User: The target is a bacterial pectin degradation protein: MFVLDSQIASEELDNGVVRKIKGYIDDLMLVELTWKAGQEGVLHHHPHRQCDYVVKGRFEVTLGGEKRALGPGDCFYVKADVPHGVKALEDGGVLLDIFTPMREDFIK

The starting binder is a 116-residue nanobody: QLQLVESGGGLVQAGGSLRLSCTASGSTYAMGWFRQGPGKEREFVAVIFLSDDFTYYVDSVKGRFTISRDNAKNTLYLQMNSLKSEDTAVYYCAAAPTSVSSFDYWGKGTRVTVSS

Predicted starting complex, target first:
Amino acid sequence: MFVLDSQIASEELDNGVVRKIKGYIDDLMLVELTWKAGQEGVLHHHPHRQCDYVVKGRFEVTLGGEKRALGPGDCFYVKADVPHGVKALEDGGVLLDIFTPMREDFIK
Amino acid sequence: QLQLVESGGGLVQAGGSLRLSCTASGSTYAMGWFRQGPGKEREFVAVIFLSDDFTYYVDSVKGRFTISRDNAKNTLYLQMNSLKSEDTAVYYCAAAPTSVSSFDYWGKGTRVTVSS
Repeated sequence: MFVLDSQIASEELDNGVVRKIKGYIDDLMLVELTWKAGQEGVLHHHPHRQCDYVVKGRFEVTLGGEKRALGPGDCFYVKADVPHGVKALEDGGVLLDIFTPMREDFIK
Repeated sequence: QLQLVESGGGLVQAGGSLRLSCTASGSTYAMGWFRQGPGKEREFVAVIFLSDDFTYYVDSVKGRFTISRDNAKNTLYLQMNSLKSEDTAVYYCAAAPTSVSSFDYWGKGTRVTVSS
């Protein structure tokens, strides 16, 4: 299955972050998030395992009680139900989120 | 302004137990405990999410510490068992008041000293 960026609708979330669901197959989902400086992803937990990749910008990541600034090319991995949160440090920051299993709560 | 007031700190022998309390003046999304030992940076201890009562602990306290809450009293607890000298710290209550905030509200702390 191919997914073309020009054909994907974006959604502005309550915190102002722009989400694009880049696609999913079975239990694997890819999501792209675009941020403005100071926007925060709420500290939360979920059973879905997660890998994040910083495409652009800088982010302060809280993960399991630790806090670290990440830049382009950096990653973090979230085991099931580990609390995590994100704060964008620059305008135009871009994160890729990979989930397994897929976030069915993102799909209507 | 959300206010957090800790209590229950004190001096305890190694292997002993202590229960910390934190009363919040308003609604919270998540509440947690952090601690700062002598000459160390503040570190995460435990968190509870108030919508589903999900709990998470730093590895060093798993099986020894239990975070819980009383919704009617708007009070957070930390039951600390099998205390070790390395648990000596000032313990801070912290809160995220909404699902779109971080831990922005902090108590003044309560001191726990574990003697060997």

How does it sit on the target?

Advisor: The predictions give it no reliable placement. Every structure and outcome here is computed, and none is measured. Residues are numbered sequentially along each chain, without an antibody numbering scheme. All substitutions are in the binder, and each candidate is compared with the parent, the best design so far.

User: Is binding preserved, improved or reduced following F49Y and D52L?

Advisor: Reduced, by prediction. In the binder's CDR2 region, position 49 gains a hydroxyl and position 52 trades an acid for a hydrophobic side chain. Neither design has a dependable pose, so contacts cannot explain the difference. The starting design remains the parent.

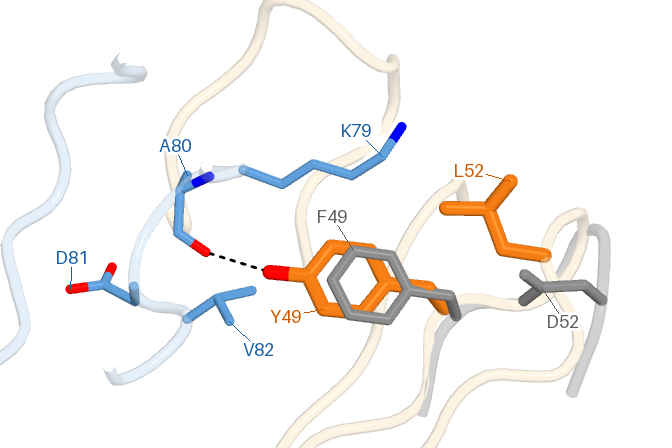
F49Y and D52L near target Lys79, Ala80, Asp81 and Val82, with old side chains gray, new ones orange and target residues blue. Each close-up shows one of several predicted models, with close polar atoms joined by dashes; the description keeps to bonds found in a majority of the models.

User: Is A30W a gain or a loss for binding?

Advisor: A predicted gain. The binder now takes a definite pose, with Trp30 in CDR1 resting against target Leu43. The broad indole probably covers this hydrophobic loop residue in a way that alanine's methyl group cannot. This candidate becomes the parent.

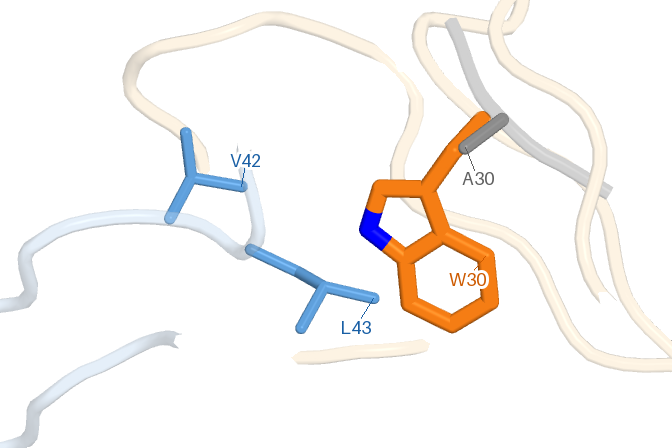
A30W beside target Val42 and Leu43.

User: Is this binder improved by F49Y with S99L?

Advisor: It appears not; predicted binding worsens sharply. In the parent, Phe49 lies against target Leu43, His44, His45 and Pro83, while Ser99 in CDR3 only grazes target Val42. The candidate has no settled pose. An added hydroxyl at 49 or extra bulk at 99 could crowd the target loop, but their effects cannot be separated.

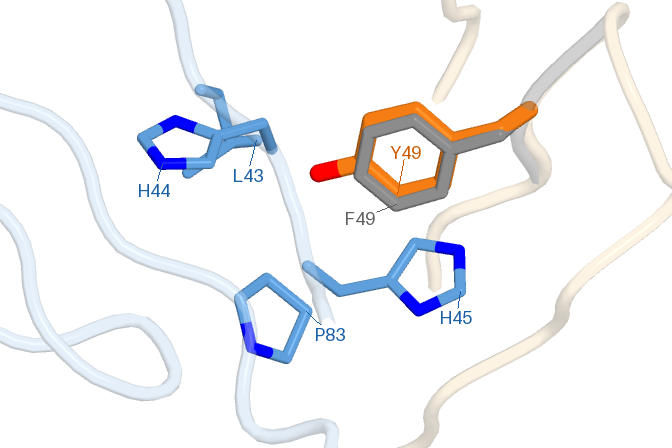
F49Y overlaid on the parent's pose, with target Leu43, His44, His45 and Pro83.

User: If F49N were made, would the binder be stronger or weaker?

Advisor: Much weaker, as modelled. Asparagine puts a small polar amide where the phenyl ring meets target Leu43, Pro83 and the neighboring histidines, and the placement becomes uncertain. Since this substitution stands alone, it suggests that the patch needs a broad nonpolar face.

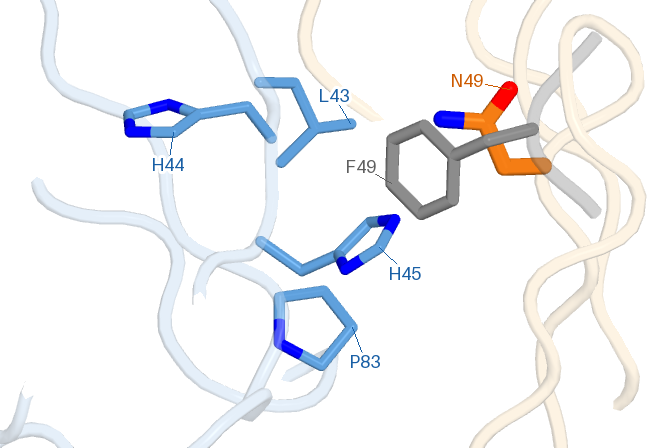
F49N among target Leu43, His44, His45 and Pro83.

User: Does D52S weaken or strengthen the binder's grip?

Advisor: It greatly weakens the predicted grip. Binder Asp52 forms a hydrogen bond to target His45, and with serine no clear pose emerges. Serine can also form hydrogen bonds, but it may offer too little reach or surface to hold this histidine.

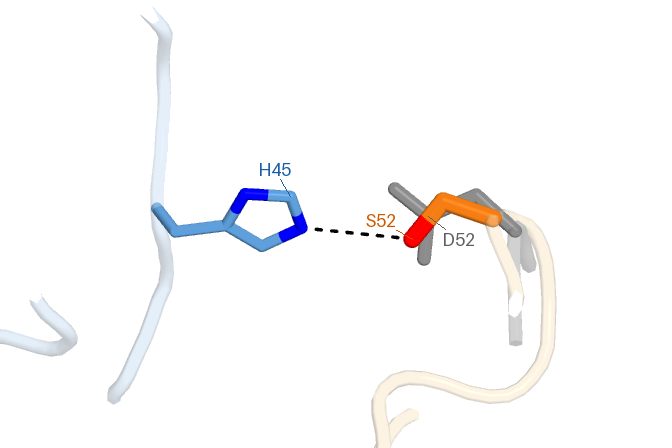
D52S next to target His45.

User: Say we put F54Y and V100P into the binder. Gain, loss or no real change?

Advisor: A large computed loss. The parent's Phe54 contacts target His45 and Asp81, and its Val100 meets target Asp14. The candidate cannot be placed reliably. Proline removes a backbone NH and may distort CDR3, while tyrosine adds a hydroxyl that needs room and a partner. Either could be responsible.

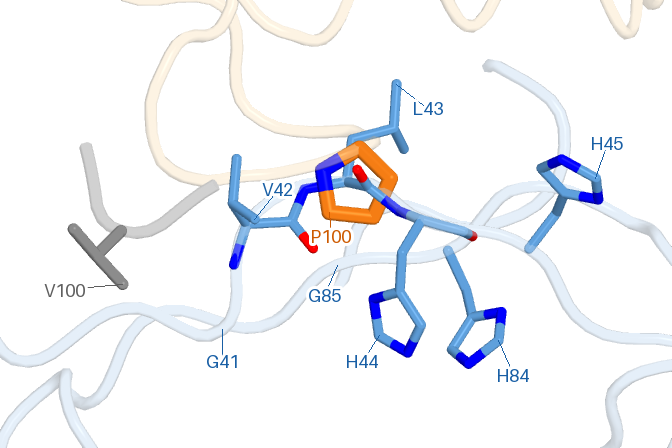
V100P overlaid on the parent's pose, with target Gly41 through His45, His84 and Gly85.

User: Does Y56A preserve, improve or reduce binding?

Advisor: It greatly reduces expected binding. Binder Tyr56, just past CDR2, spreads over target Gly64, Val82 and Pro83. Alanine removes the ring, and the pose is no longer well defined. Covering this largely nonpolar surface seems to help fix the binder's orientation.

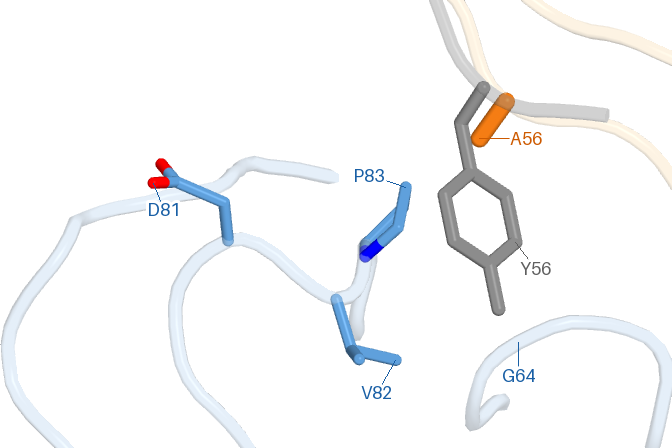
Y56A with target Gly64, Asp81, Val82 and Pro83.

User: Would you count F49T as a gain or a loss?

Advisor: A heavy loss, in the predictions. Threonine is short and branched, unlikely to span target Leu43, His44, His45 and Pro83 as the parent's Phe49 does, and no convincing pose remains. As with asparagine, the missing ring is the likely cause. The parent still carries only A30W.

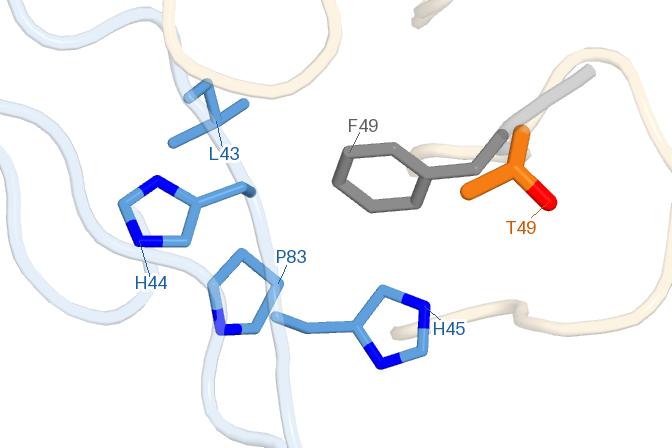
F49T overlaid on the parent's pose, with target Leu43, His44, His45 and Pro83.

User: Is the binder improved by F103K and D104T?

Advisor: It appears so, by prediction. At the end of CDR3, Asp104 has no consistent partner, whereas Thr104 hydrogen-bonds to target Glu40, including through a backbone contact. Binder Phe103 only brushes that glutamate, and Lys103 just brushes it and target Val42.

Removing an acid and adding a base may suit the approach to a negative residue. The new bonds point toward threonine, though neither substitution is tested alone. Both are carried forward.

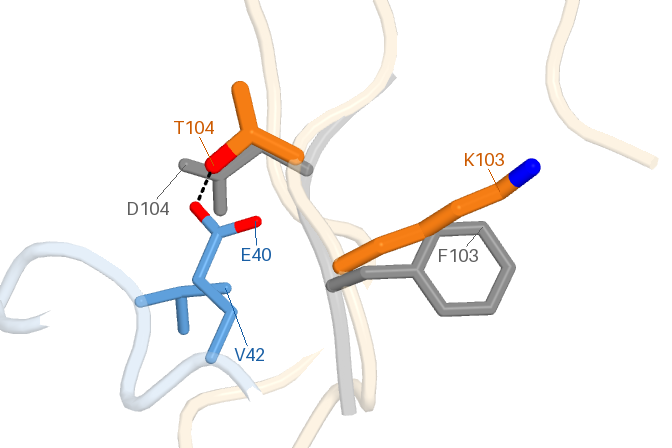
D104T and F103K near target Glu40 and Val42, with the earlier binder overlaid on the new pose.

User: With Y56L and K103R, would you call the result stronger or weaker?

Advisor: Weaker, as computed. Binder Leu56 touches target Gly64 and Pro83, as Tyr56 does in this parent, and Arg103 stays in marginal contact with target Glu40 and Val42. The partners are unchanged, so they do not explain the decline. A flat ring may fit against proline better than leucine does, but the arginine could also matter.

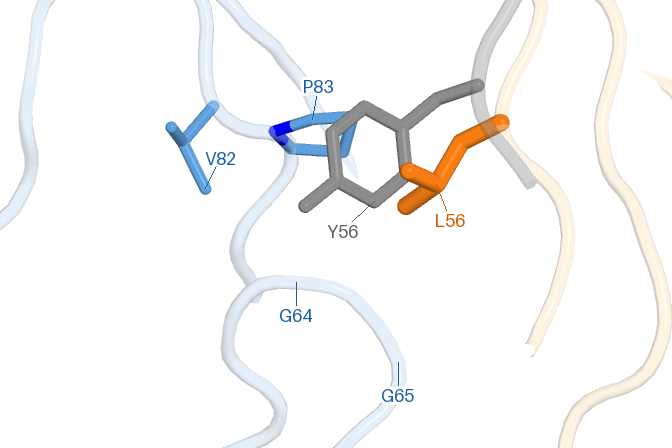
Y56L beside target Gly64, Gly65, Val82 and Pro83.

User: Do D52T and S101Y weaken or strengthen the grip?

Advisor: They strengthen it, in the model. Binder Thr52 keeps the hydrogen bond to target His45 and also nestles against it, so that bond needs no negative charge. Its methyl group may supply surface that serine lacks.

In CDR3, Ser101 contacts target Val42, whereas Tyr101 reaches target Leu13, Asn15, Val17 and Gly41. Binder Val100 also changes partners, leaving target Asp14 for Gly41 and His44 and forming a backbone-to-backbone hydrogen bond with target Val42. The loop seems to seat more fully, although the credit cannot be divided. Both substitutions join the parent.

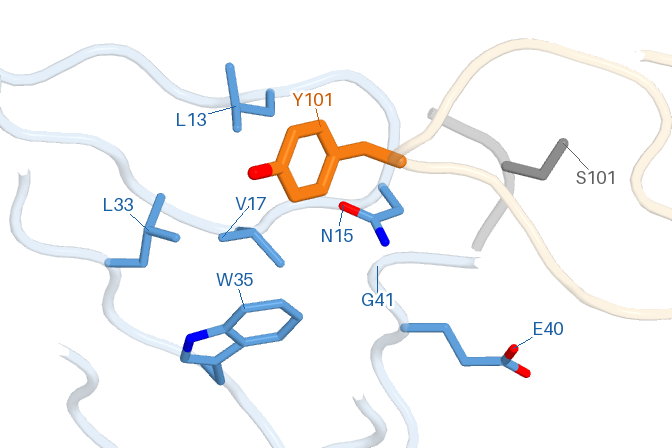
S101Y with target Leu13, Asn15, Val17, Leu33, Trp35, Glu40 and Gly41, the earlier binder overlaid on the new pose.

User: Say we introduce Y29K and S102Y. Gain, loss or no real change?

Advisor: A steep predicted loss. Binder Tyr29 in CDR1 leans on target Val42 and His44, while Ser102 skims target Asn15, Glu40 and Val42. The candidate lacks a trustworthy pose. Lysine may replace the aromatic surface poorly, or tyrosine may be too bulky for position 102.

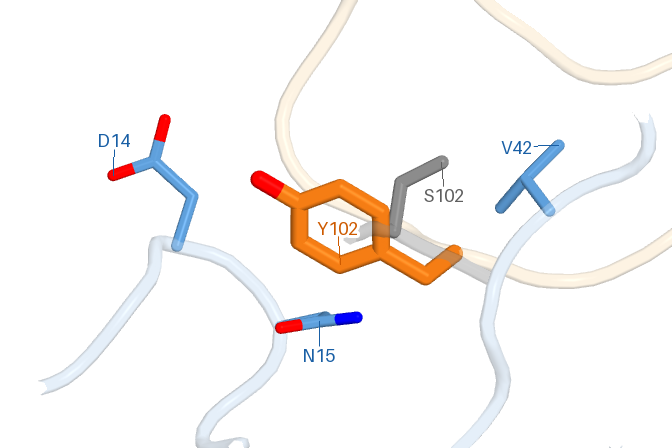
S102Y near target Asp14, Asn15 and Val42.

User: Is binding preserved, improved or reduced following Y101V and S102E?

Advisor: Greatly reduced, by prediction, with the placement in doubt. Valine probably cannot match the reach of binder Tyr101 toward target Leu13 and Val17. Glutamate replaces the lightly touching Ser102 with a negative charge near target Glu40, so repulsion may contribute too.

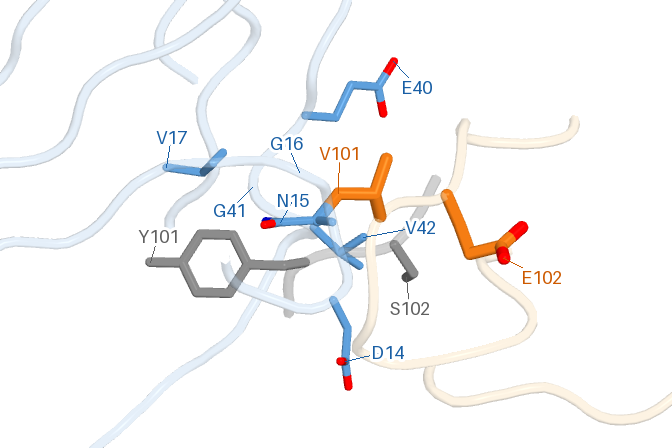
Y101V and S102E with target Asp14 through Val17 and Glu40 through Val42.

User: Is the T104R candidate a gain or a loss?

Advisor: A major loss, as modelled. The parent's Thr104 hydrogen-bonds to target Glu40, and the arginine version finds no definite pose. Arginine might look like a natural partner for glutamate, but this spot seems to favor a compact hydrogen-bonding group over a long, oppositely charged one.

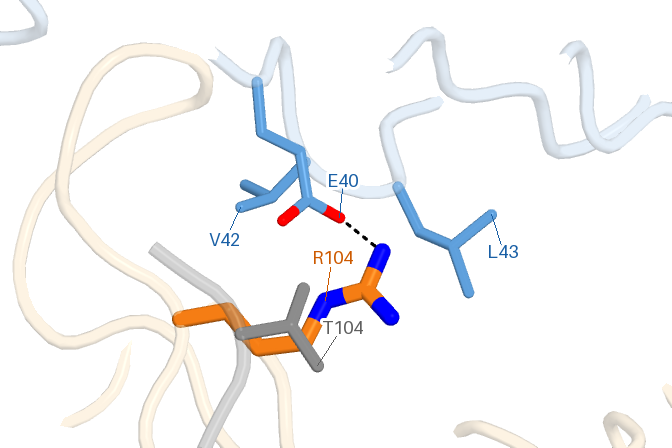
T104R beside target Glu40, Val42 and Leu43.

User: Is the binder improved by F54N with Y101L?

Advisor: It appears not; expected binding falls a long way. Binder Phe54 covers target His45, Asp81 and Pro83, and binder Tyr101 covers the patch around target Leu13 and Val17. With both rings replaced, the pose is unresolved. Lost aromatic surface is a plausible cause, though each site's share is unknown.

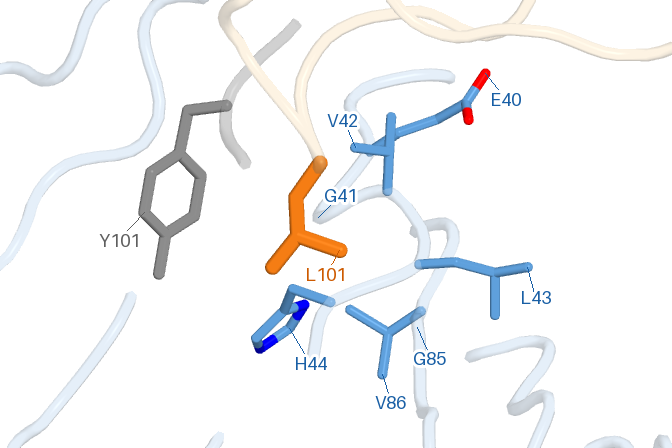
Y101L overlaid on the parent's pose, with target Glu40 through His44, Gly85 and Val86.

User: If Y101P and S102Q were made, would the binder be stronger or weaker?

Advisor: Far weaker, in the predictions, and without a reliable pose. Proline gives up the ring that meets target Leu13, Asn15, Val17 and Gly41, and it constrains the CDR3 backbone. Glutamine adds bulk where binder Ser102 makes only glancing contact. Both could unsettle the loop.

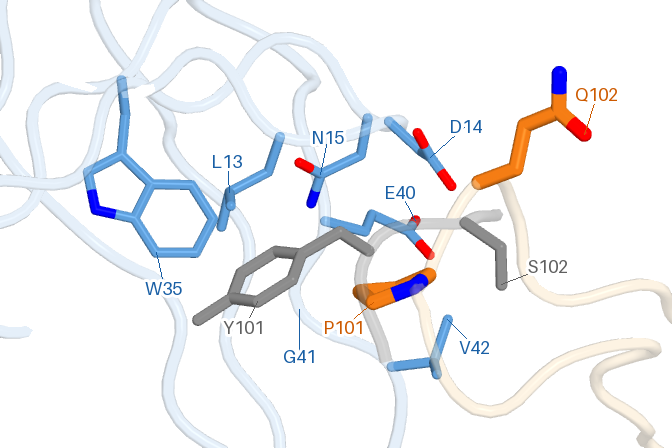
Y101P and S102Q with target Leu13 through Asn15, Trp35 and Glu40 through Val42.

User: Do Y29K and W30A weaken or strengthen the grip?

Advisor: They weaken the computed grip severely. In the parent, Tyr29 rests on target Val42 and His44, and Trp30 both covers target Leu43 and hydrogen-bonds to its backbone. Neither Lys29 nor Ala30 keeps a steady contact.

Elsewhere, binder Thr52 loses its bond to target His45, and binder Phe54 leaves target Pro83. Binder Val47, Ser99 and Tyr101 pick up target Leu43, Asp14 and Trp35, respectively, without making up the loss. The CDR1 aromatic pair seems to help position the wider interface.

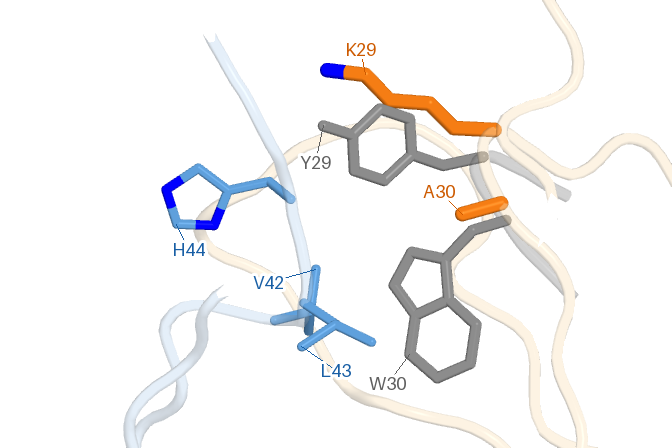
Y29K and W30A beside target Val42, Leu43 and His44.

User: Say we combine Y29K with Y101N. Gain, loss or no real change?

Advisor: A predicted loss. Binder Lys29 again gives up target Val42 and His44, and Asn101 merely grazes target Asp14 instead of covering the tyrosine's patch. Binder Val100 also loses target Gly41 and His44, along with its backbone bond to target Val42. One or both tyrosines probably help seat CDR3, and the parent keeps them.

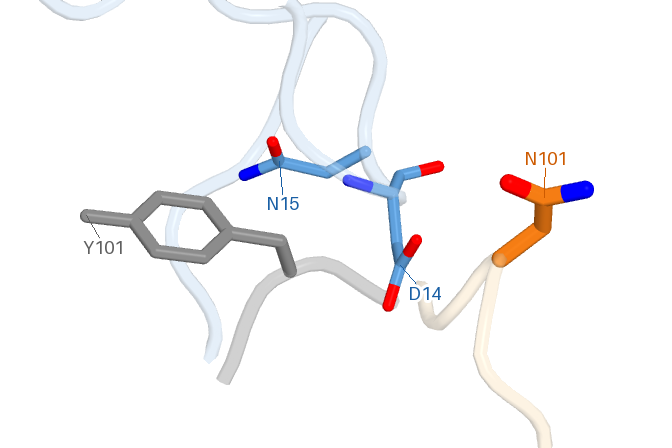
Y101N near target Asp14 and Asn15, with the parent overlaid on the new pose.

User: Which design is best overall?

Advisor: The one carrying A30W, D52T, S101Y, F103K and D104T: QLQLVESGGGLVQAGGSLRLSCTASGSTYWMGWFRQGPGKEREFVAVIFLSTDFTYYVDSVKGRFTISRDNAKNTLYLQMNSLKSEDTAVYYCAAAPTSVYSKTYWGKGTRVTVSS

It is predicted to bind far better than the starting design, with a confidently modelled interface.

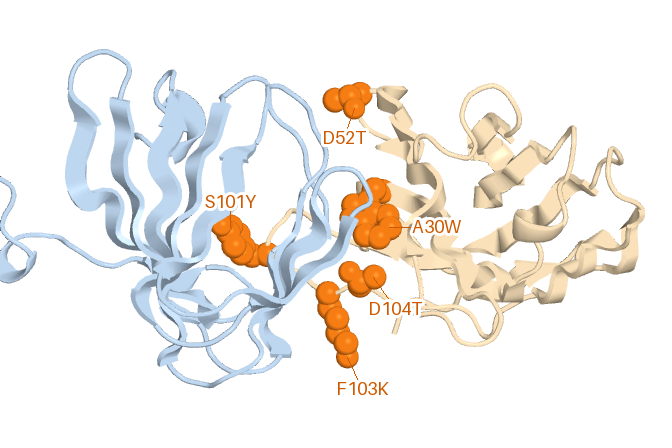
The whole final complex, with the target pale blue, the binder pale orange and side chains that differ from the start as orange spheres.

User: What does this target want from a binder?

Advisor: The predictions favor aromatic cover along target Val42 to His45 and nearby Pro83, supplied by binder Tyr29, Trp30, Phe49, Phe54 and Tyr56. Single substitutions support large rings at 30, 49 and 56. The case for 29 and 54 rests on paired changes, as does that for Tyr101 against target Leu13 and Val17.

They also favor compact hydrogen-bonding groups, with binder Thr52 at target His45 and Thr104 at target Glu40, and the backbone of binder Val100 paired with target Val42. In the framework, Phe44 meets target Leu43 and Gly65, and Glu41 forms a salt bridge with target Lys67, though no candidate tests either.

They disfavor small side chains at binder positions 49 and 56, serine at 52 and arginine at 104. Less certainly, they argue against lysine at 29, proline at 100 or 101, and enlarging Ser102. The favored binder keeps broad rings on the nonpolar patches and short hydrogen-bonding side chains beside them.